The target is a DUF4304 domain-containing protein from Mucilaginibacter.

Target sequence: MLTAKEKQNTFIKTYFKPILKQHGYLTNGQTWWKSRDELVTFINLQNFSWNTKNDVHFCFNIAIALNPNVKNHSKPSFFDSSIQLREKSFLTEIRKSQFHRNKTGYHILPSTPLEDFINEMRTDFEQHVLPTLEQLDTSSKCVTFFEGLDFWGDRFKNAVREAGLM

Starting minibinder sequence: MKSKEVEKIAEQIYAEADKQLYKAKANGELNESNLNKVLAKGQRIIYELLADHDEYEDEVIEAFYDYLKKRFDELKQ

Here is the predicted structure of the unmutated complex.
């Protein structure tokens, strides 16, 4: 019988790592990164501190670092990033409203059917998050995409300007 | 989550951020890279604390950054 943590580990090993590798991401612990011509895209799995092995809550941090700000290009740091958002920022408005009802982002219990959870992740990541991040391969496209975010839009645009990319 | 609870969460995050900024200054590392690191770490804490009330995430993150920038600028002089 699998614990919630064991189910999460199985999800990561059998689905999440393979699909990110297929999309060109490299792994560094629970952070995945992909270098582009002007920027590095990060995806980080954040476990919540109050998890137990039978009650696992987590979310994904998505961040973009502009290449002039990256200190080590062979192993980029998530913390060189100019923007950090949760995965829900890349989902549909309908899906975002469902997150308010999920309370803690993603949630796995020992009773969670693992294939149902993987199907939820397939929908969120393969239909929304990953295609969007693939399109966001230049600083200009990122500025346009993030313009819809009041606080982050202006800040990211300023970061691109300060990095000399506009 | 009520305004009072949001204020308590903000105070805890602000206190930890102050410690990190003072440490960065003491080490000669008070720069934009360390500011962004403190912001990113605070965002992760905010996500965890507001997991049930994520409608407040943007407001709390914005207030936190405004605080950080003010403290960063004060410490730089």
């Amino acid at each position: 019988m699998l614990t919630a943590k064991e189910k999460q580990n199985t999800f990561i090993k059998t689905y999440f790592k393979p699909i990110l590798k297929q999309h060109g991401y490299l792994t560094n612990g629970q952070t995945w990164w992909k270098s582009r011509d002007e920027l590095v895209t990060f995806i980080n799995l954040q476990n919540f501190s109050w998890n137990t092995k039978n009650d696992v809550h987590f979310c994904f941090n998505i961040a973009i670092a502009l290449n002039p700000n990256v200190k080590n290009h062979s192993k980029p740091s998530f913390f060189d990033s100019s923007i950090q958002l949760r995965e829900k920022s890349f989902l549909t408005e309908i899906r975002k409203s469902q997150f308010h009802r999920n309370k803690t982002g993603y949630h796995i219990l020992p009773s969670t059917p693992l294939e149902d959870f993987i199907n939820e992740m397939r929908t969120d990541f393969e239909q929304h998050v990953l295609p969007t991040l693939e399109q966001l391969d230049t600083s200009s496209k990122c500025v346009t995409f993030f313009e819809g975010l009041d606080f982050w839009g202006d800040r990211f645009k300023n970061a691109v300007r300060e990095a000399g990319l506009m | 989550m009520k305004s009072k609870e949001v204020e308590k969460i903000a105070e805890q995050i602000y206190a930890e951020a102050d410690k990190q900024l003072y440490k960065a200054k003491a080490n000669g590392e008070l720069n934009e890279s360390n500011l962004n690191k403190v912001l990113a770490k605070g965002q992760r804490i905010i996500y965890e604390l507001l997991a049930d009330h994520d409608e407040y995430e943007d407001e709390v993150i914005e207030a936190f950054y405004d605080y950080l920038k003010k403290r960063f600028d004060e410490l730089k002089q």

The structures and binding outcomes described here are all computed, not measured.

Is a candidate with Arg44Lys and Glu48Asp predicted to bind more poorly than the incumbent, the best design so far?

Prediction: Yes, more poorly, so the starting design stays. Both substitutions lie in the binder's second helix. Lys44 keeps arginine's hydrogen bonds to target Asn44 and Gln46 but no longer rests against Phe78 and Phe79. The shorter Asp48 still hydrogen-bonds to target Ser49 and adds bonds to Trp50, yet lies less snugly against that loop. Lost packing may explain the decline.

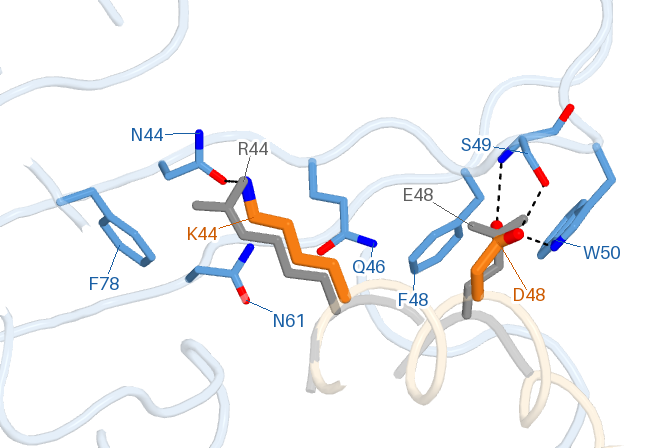
Arg44Lys and Glu48Asp near target Asn44, Gln46, Phe48, Ser49, Trp50 and Phe78, with old side chains gray, new ones orange and target residues blue. Dashes in these pictures mark polar contacts in a single prediction; a bond that most other predictions lack is treated as absent in the text.

After Arg44Asp, Glu48Asp and Ala51Gly, does predicted binding go down?

Prediction: Yes, sharply, and the incumbent stays. No reliable bound arrangement emerges, so the new contacts are unknown. Aspartate is short and charged, plausibly a poor match for the target phenylalanines that Arg44 reaches. Glycine may also loosen the binder loop where Ala51 only grazes the target.

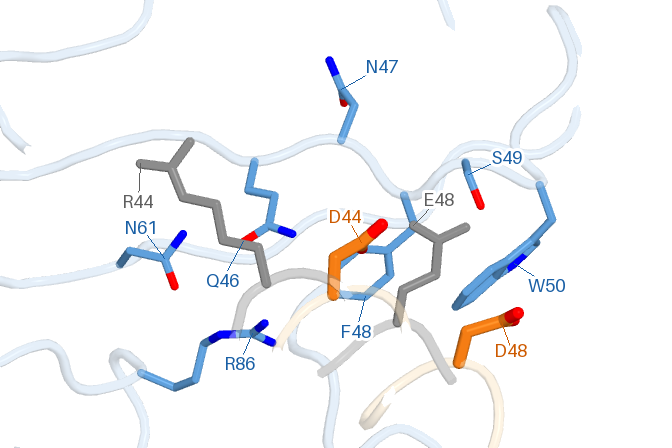
Arg44Asp and Glu48Asp near target Gln46, Phe48, Ser49, Trp50 and Asn61.

If Gln43Asn, Asp54Glu and Glu55Leu are introduced, is binding expected to drop?

Prediction: Yes, steeply, and the candidate is dropped. Binder Gln43, in the second helix, hydrogen-bonds to the target's Gln84 backbone and leans on Trp152, whereas the shorter Asn43 hardly reaches Gln84. In the third helix, Glu54 loses aspartate's salt bridges to target Arg86 and Lys88 despite having the same charge. Leu55's new backbone bond to target Asn102 apparently cannot compensate.

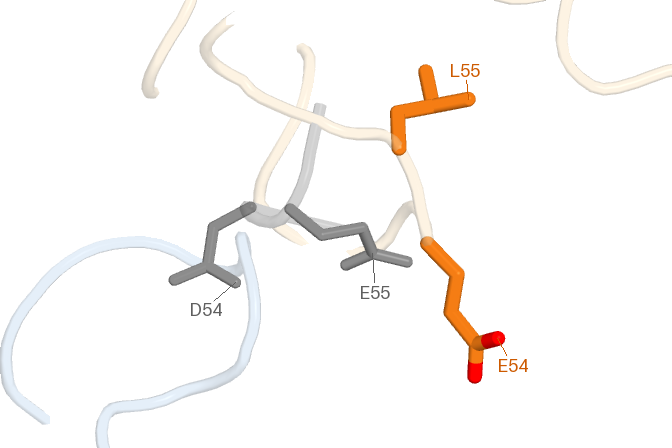
Asp54Glu and Glu55Leu, with the old binder laid onto the new pose and no target residue close enough to draw.

Would one anticipate weaker binding with Arg44Asn and Glu62Ser?

Prediction: Yes, much weaker, leaving the incumbent in place. The binder's Asn44 keeps contact with target Gln46 and hydrogen-bonds to Asn61, but leaves Phe78 and Phe79. In the third helix, Ser62 only brushes target Phe151, against which glutamate rests. Both substitutions withdraw side-chain bulk from aromatic surfaces, a likely cost.

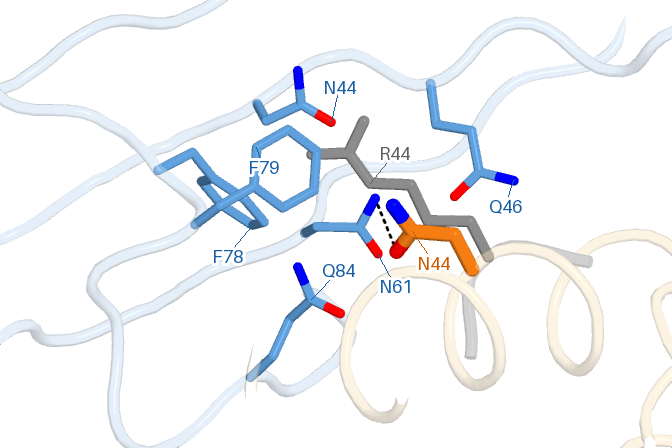
Arg44Asn near target Asn44, Gln46, Asn61, Phe78 and Phe79.

How does a candidate with Ser33Lys and Lys69Glu compare with the incumbent?

Prediction: It binds more tightly and becomes the incumbent. In the binder's third helix, Lys69 has no lasting target contact, but Glu69 forms a salt bridge with target Arg155. In the second helix, Lys33 gives up serine's hydrogen bond to target Lys71. Binder Gln43 and Tyr47 also gain hydrogen bonds, to target Gln84 and the Arg86 backbone respectively. The new charge pair is an appealing explanation, though neither substitution is tested alone.

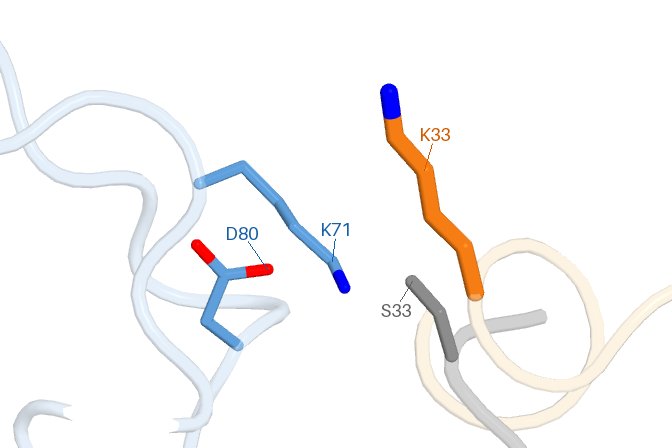
Ser33Lys near target Lys71 and Asp80.

How would Arg44Met, Tyr47Glu and Glu48Asp change the interaction?

Prediction: They would weaken it greatly, so none is kept. Binder Met44 packs broadly against target Gln46, Asn61, Phe78 and Phe79, and Asp48 still holds the Ser49 loop. However, Glu47, on the same helix, loses tyrosine's hydrogen bond to the target's Arg86 backbone and forms no salt bridge instead. Binder Gln43 also leaves target Trp152. These losses may outweigh the added packing.

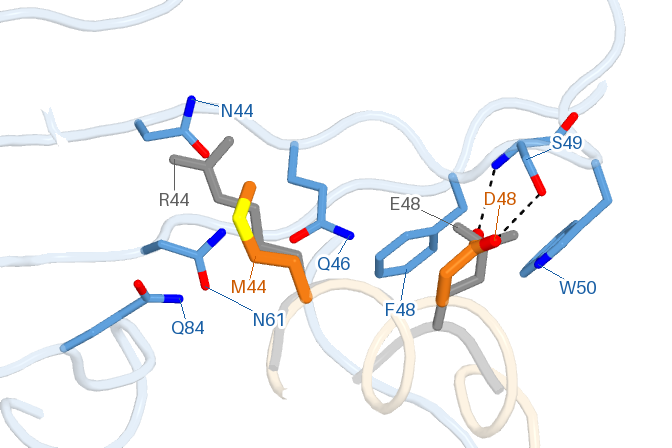
Arg44Met and Glu48Asp near target Gln46, Phe48, Ser49, Trp50, Asn61 and Gln84.

Is predicted binding poorer with Lys37Glu, Glu48Met and Tyr65Phe?

Prediction: Yes, and the incumbent stands. Binder Glu37, in the second helix, trades packing on target Phe79 for a salt bridge to Lys71. Phe65, in the third, preserves tyrosine's contacts with target Phe151, Trp152 and Arg155. Met48 touches only target Gln46, abandoning the Phe48–Trp50 loop. Losing the carboxylate that hydrogen-bonds to Ser49 there is a plausible cause.

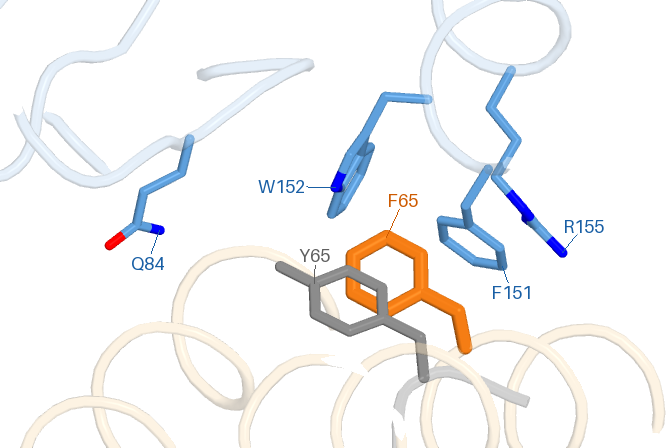
Tyr65Phe near target Phe151, Trp152 and Arg155.

After Lys33Ser and Glu48Asp, does modelled binding fall?

Prediction: Yes, a long way, and both are discarded. The restored binder Ser33 only skims target Lys71. Asp48 retains the hydrogen bonds to target Ser49 but no longer packs against Trp50. Elsewhere, binder Gln43 loses its packing against target Gln84 and Trp152. The modest local changes do not readily explain so large a fall.

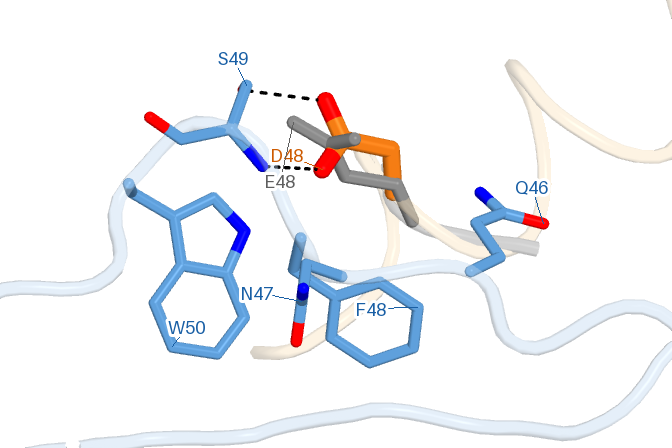
Glu48Asp near target Phe48, Ser49 and Trp50.

If Lys37Glu, Glu57Lys and Glu69Arg go in, is binding expected to decline?

Prediction: Yes, severely, so the incumbent remains. The candidate has no dependable bound pose. In the incumbent's third helix, Glu57 pairs with target Arg86 and Lys88, and Glu69 with Arg155. Positive side chains at these binder positions probably turn attraction into repulsion, while Glu37 may disturb packing on target Phe79.

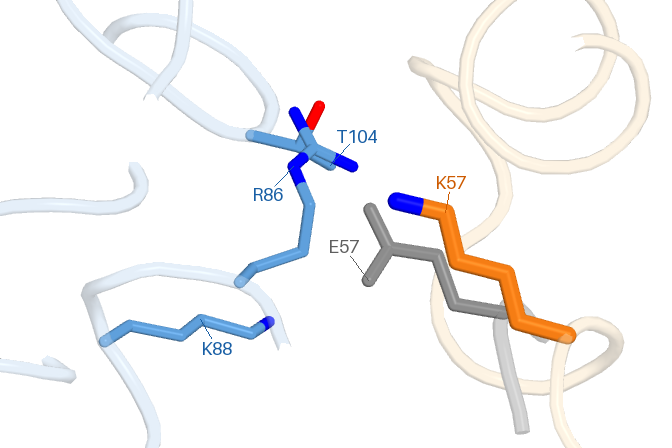
Glu57Lys near target Arg86, Lys88 and Thr104.

Would one anticipate weaker binding with Ile45Val, Ile61Glu and Glu62Ile?

Prediction: Yes, weaker, and the candidate is set aside. Binder position 45, in the second helix, has no stable target contact either way. In the third helix, Glu61 loses isoleucine's light touch on target Trp152, and Ile62 loses glutamate's packing on Phe151. Binder Gln43 leaves Trp152 too, so poorer coverage of these aromatic rings may be responsible.

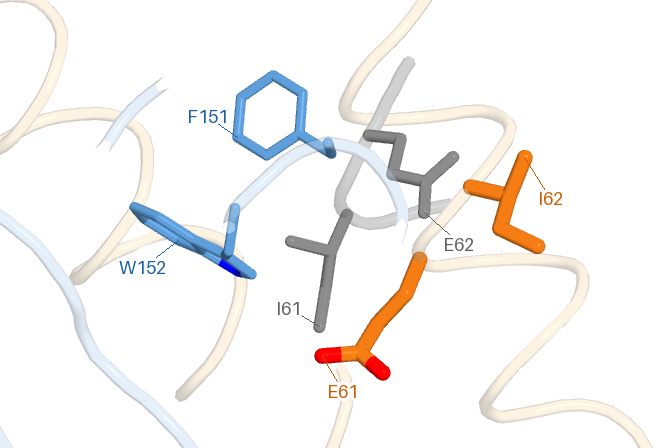
Glu62Ile and Ile61Glu near target Phe151 and Trp152.

How does a candidate with Gln20Lys, Ala40Met and Arg44Met compare with the incumbent?

Prediction: It binds more tightly and takes over as incumbent. Binder position 20, in the first helix, has no persistent target contact before or after. In the second helix, Met40 extends alanine's packing from target Phe79 to Phe78, Ser81 and Gln84. Met44 gives up arginine's hydrogen bond to Gln84 but adds packing against Asn61, Phe79 and Gln84. Binder Asn36 gains hydrogen bonds to the target backbone at Phe79 and Ser81.

The flexible, nonpolar methionines probably fill this aromatic patch well together. Met44 is no guarantee, given its poor showing earlier alongside Glu47 and Asp48.

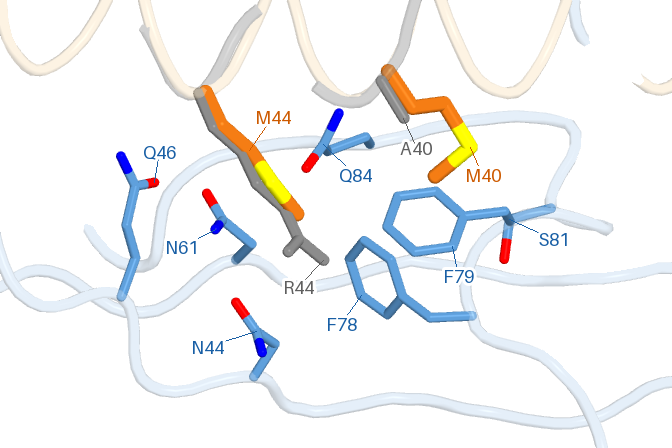
Arg44Met and Ala40Met near target Gln46, Asn61, Phe78, Phe79, Ser81 and Gln84.

How would Ser3Thr, Glu48Asp and Asp54Pro change the interaction?

Prediction: They would leave it about the same, so the incumbent stays. Binder position 3, near the N-terminus, has no regular target contact. Asp48 keeps the hydrogen bonds to target Ser49 and swaps packing against Trp50 for hydrogen bonding. Pro54 exchanges a salt bridge to target Lys88 for packing on His100. Aspartate at 48 thus appears tolerable in this setting.

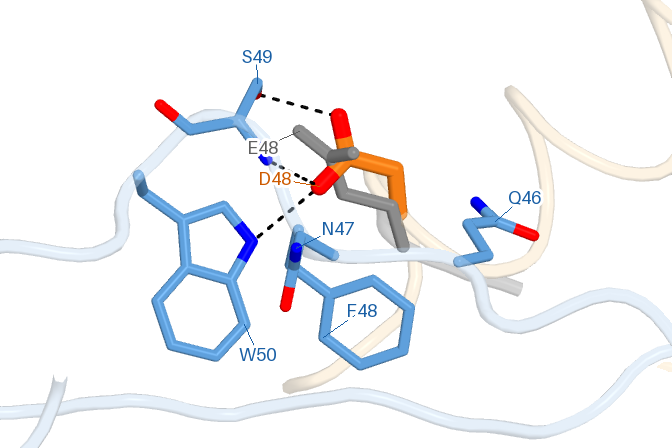
Glu48Asp near target Phe48, Ser49 and Trp50.

Is predicted binding poorer with Leu50Arg, Tyr65Arg and Glu69Asp?

Prediction: Yes, far poorer, and nothing carries forward. Binder Arg50, in the second helix, makes a new contact with target Trp50, and Asp69 keeps the salt bridge to Arg155. Arg65, however, holds only target Phe151, losing tyrosine's packing against Trp152 and Arg155. Binder Asn36 and Met40 also lose hydrogen bonds. Replacing an aromatic ring with a positive charge near Arg155 is a reasonable suspect.

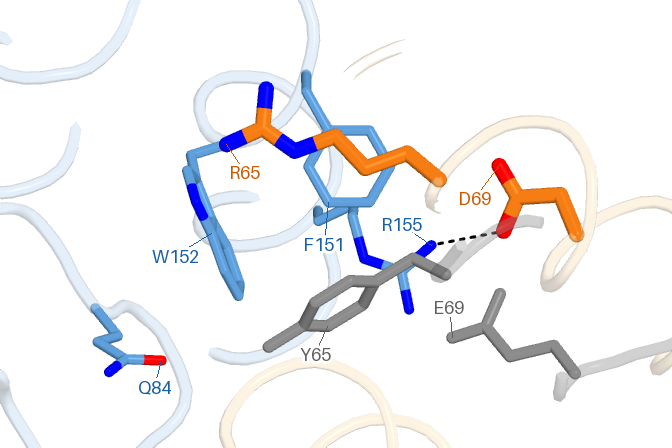
Tyr65Arg and Glu69Asp near target Phe151, Trp152 and Arg155.

After Asp54Pro and Glu62Lys, does modelled binding go down?

Prediction: No, it stays roughly level, and the incumbent is retained. Binder Pro54 again trades the target's Lys88 for His100, while Asp52 gains a salt bridge to target Lys103. Lys62 rests on target Phe151 as glutamate does. Since serine and isoleucine both lose that contact, a long, flexible side chain seems to matter more here than charge.

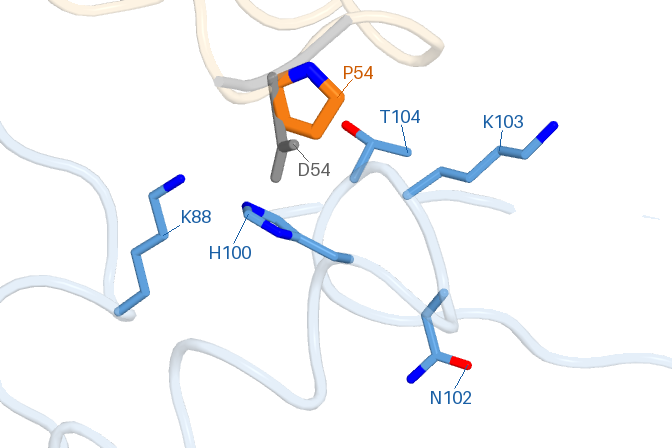
Asp54Pro near target Lys88, His100 and Lys103.

If Tyr47Glu and Glu48Asp are introduced, is binding expected to drop?

Prediction: Yes, it drops, and the incumbent holds. Binder Glu47 still touches target Arg86 but loses the hydrogen bond to its backbone, while Asp48 stays bonded to Ser49. Binder Met44 slips off target Asn61 and Phe78, and Gln43 off Trp152. Because Asp48 is tolerated in another candidate from this incumbent, losing the tyrosine seems the likelier cause.

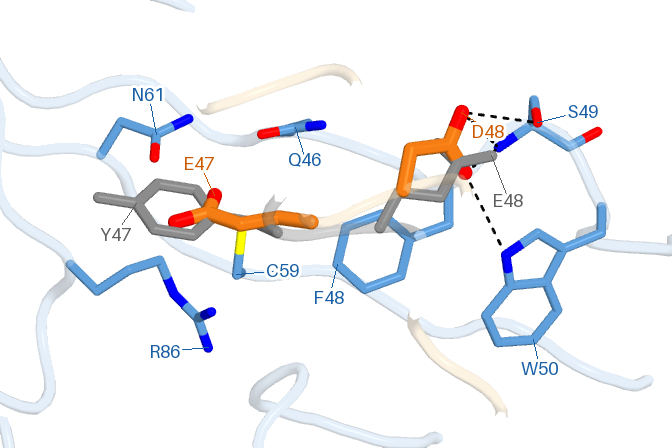
Glu48Asp and Tyr47Glu near target Phe48, Ser49, Trp50 and Arg86.

Would one anticipate weaker binding with Asn36Gln, Tyr47Phe and Glu69Phe?

Prediction: Yes, weaker, so these are not adopted. Binder Gln36 keeps the hydrogen bond to the target backbone at Ser81 but not at Phe79. Phe47 packs against target Asn61, Leu85 and Arg86 but, lacking a hydroxyl, loses the bond to Arg86. Phe69 scarcely meets target Arg155, and the salt bridge is gone. The added packing apparently does not repay these polar losses.

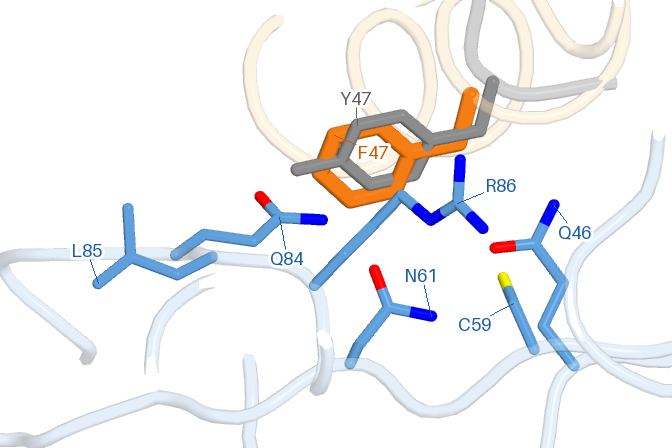
Tyr47Phe near target Asn61, Leu85 and Arg86.

The best design overall carries Gln20Lys, Ser33Lys, Ala40Met, Arg44Met and Lys69Glu. It has a confidently modelled interface and is predicted to bind better than the starting design.

Final sequence: MKSKEVEKIAEQIYAEADKKLYKAKANGELNEKNLNKVLMKGQMIIYELLADHDEYEDEVIEAFYDYLEKRFDELKQ

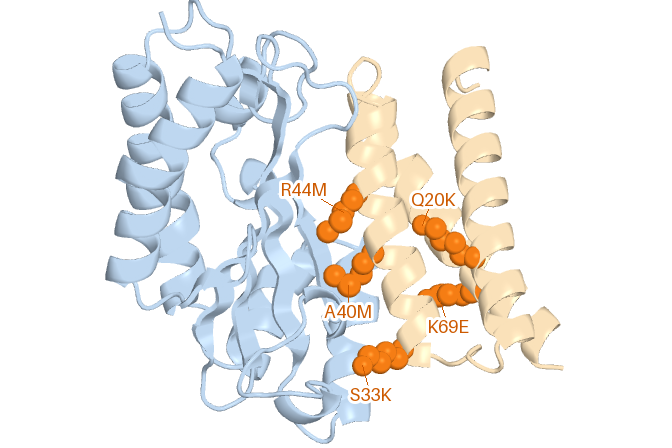
The final complex, with the target pale blue, the binder pale orange and side chains that differ from the start as orange spheres.

For this target, the predictions favor a second helix with long, nonpolar side chains, Met40 and Met44, over target Phe78 and Phe79. Around them, they favor hydrogen bonds from binder Asn36 to the target backbone, Gln43 to Gln84, Tyr47 to the Arg86 backbone and an acid at 48 to Ser49, with glutamate the safer choice.

On the third helix, they favor an aromatic residue at 65 against target Phe151 and Trp152, a long side chain at 62, and glutamates at 57 and 69 facing target Arg86, Lys88 and Arg155. Position 54 appears to accept aspartate or proline.

They disfavor short polar residues at binder positions 43 and 44, replacing Tyr47, removing the acid at 48, and positive charges at 57, 65 or 69. Because every candidate combines substitutions, each of these preferences remains an inference.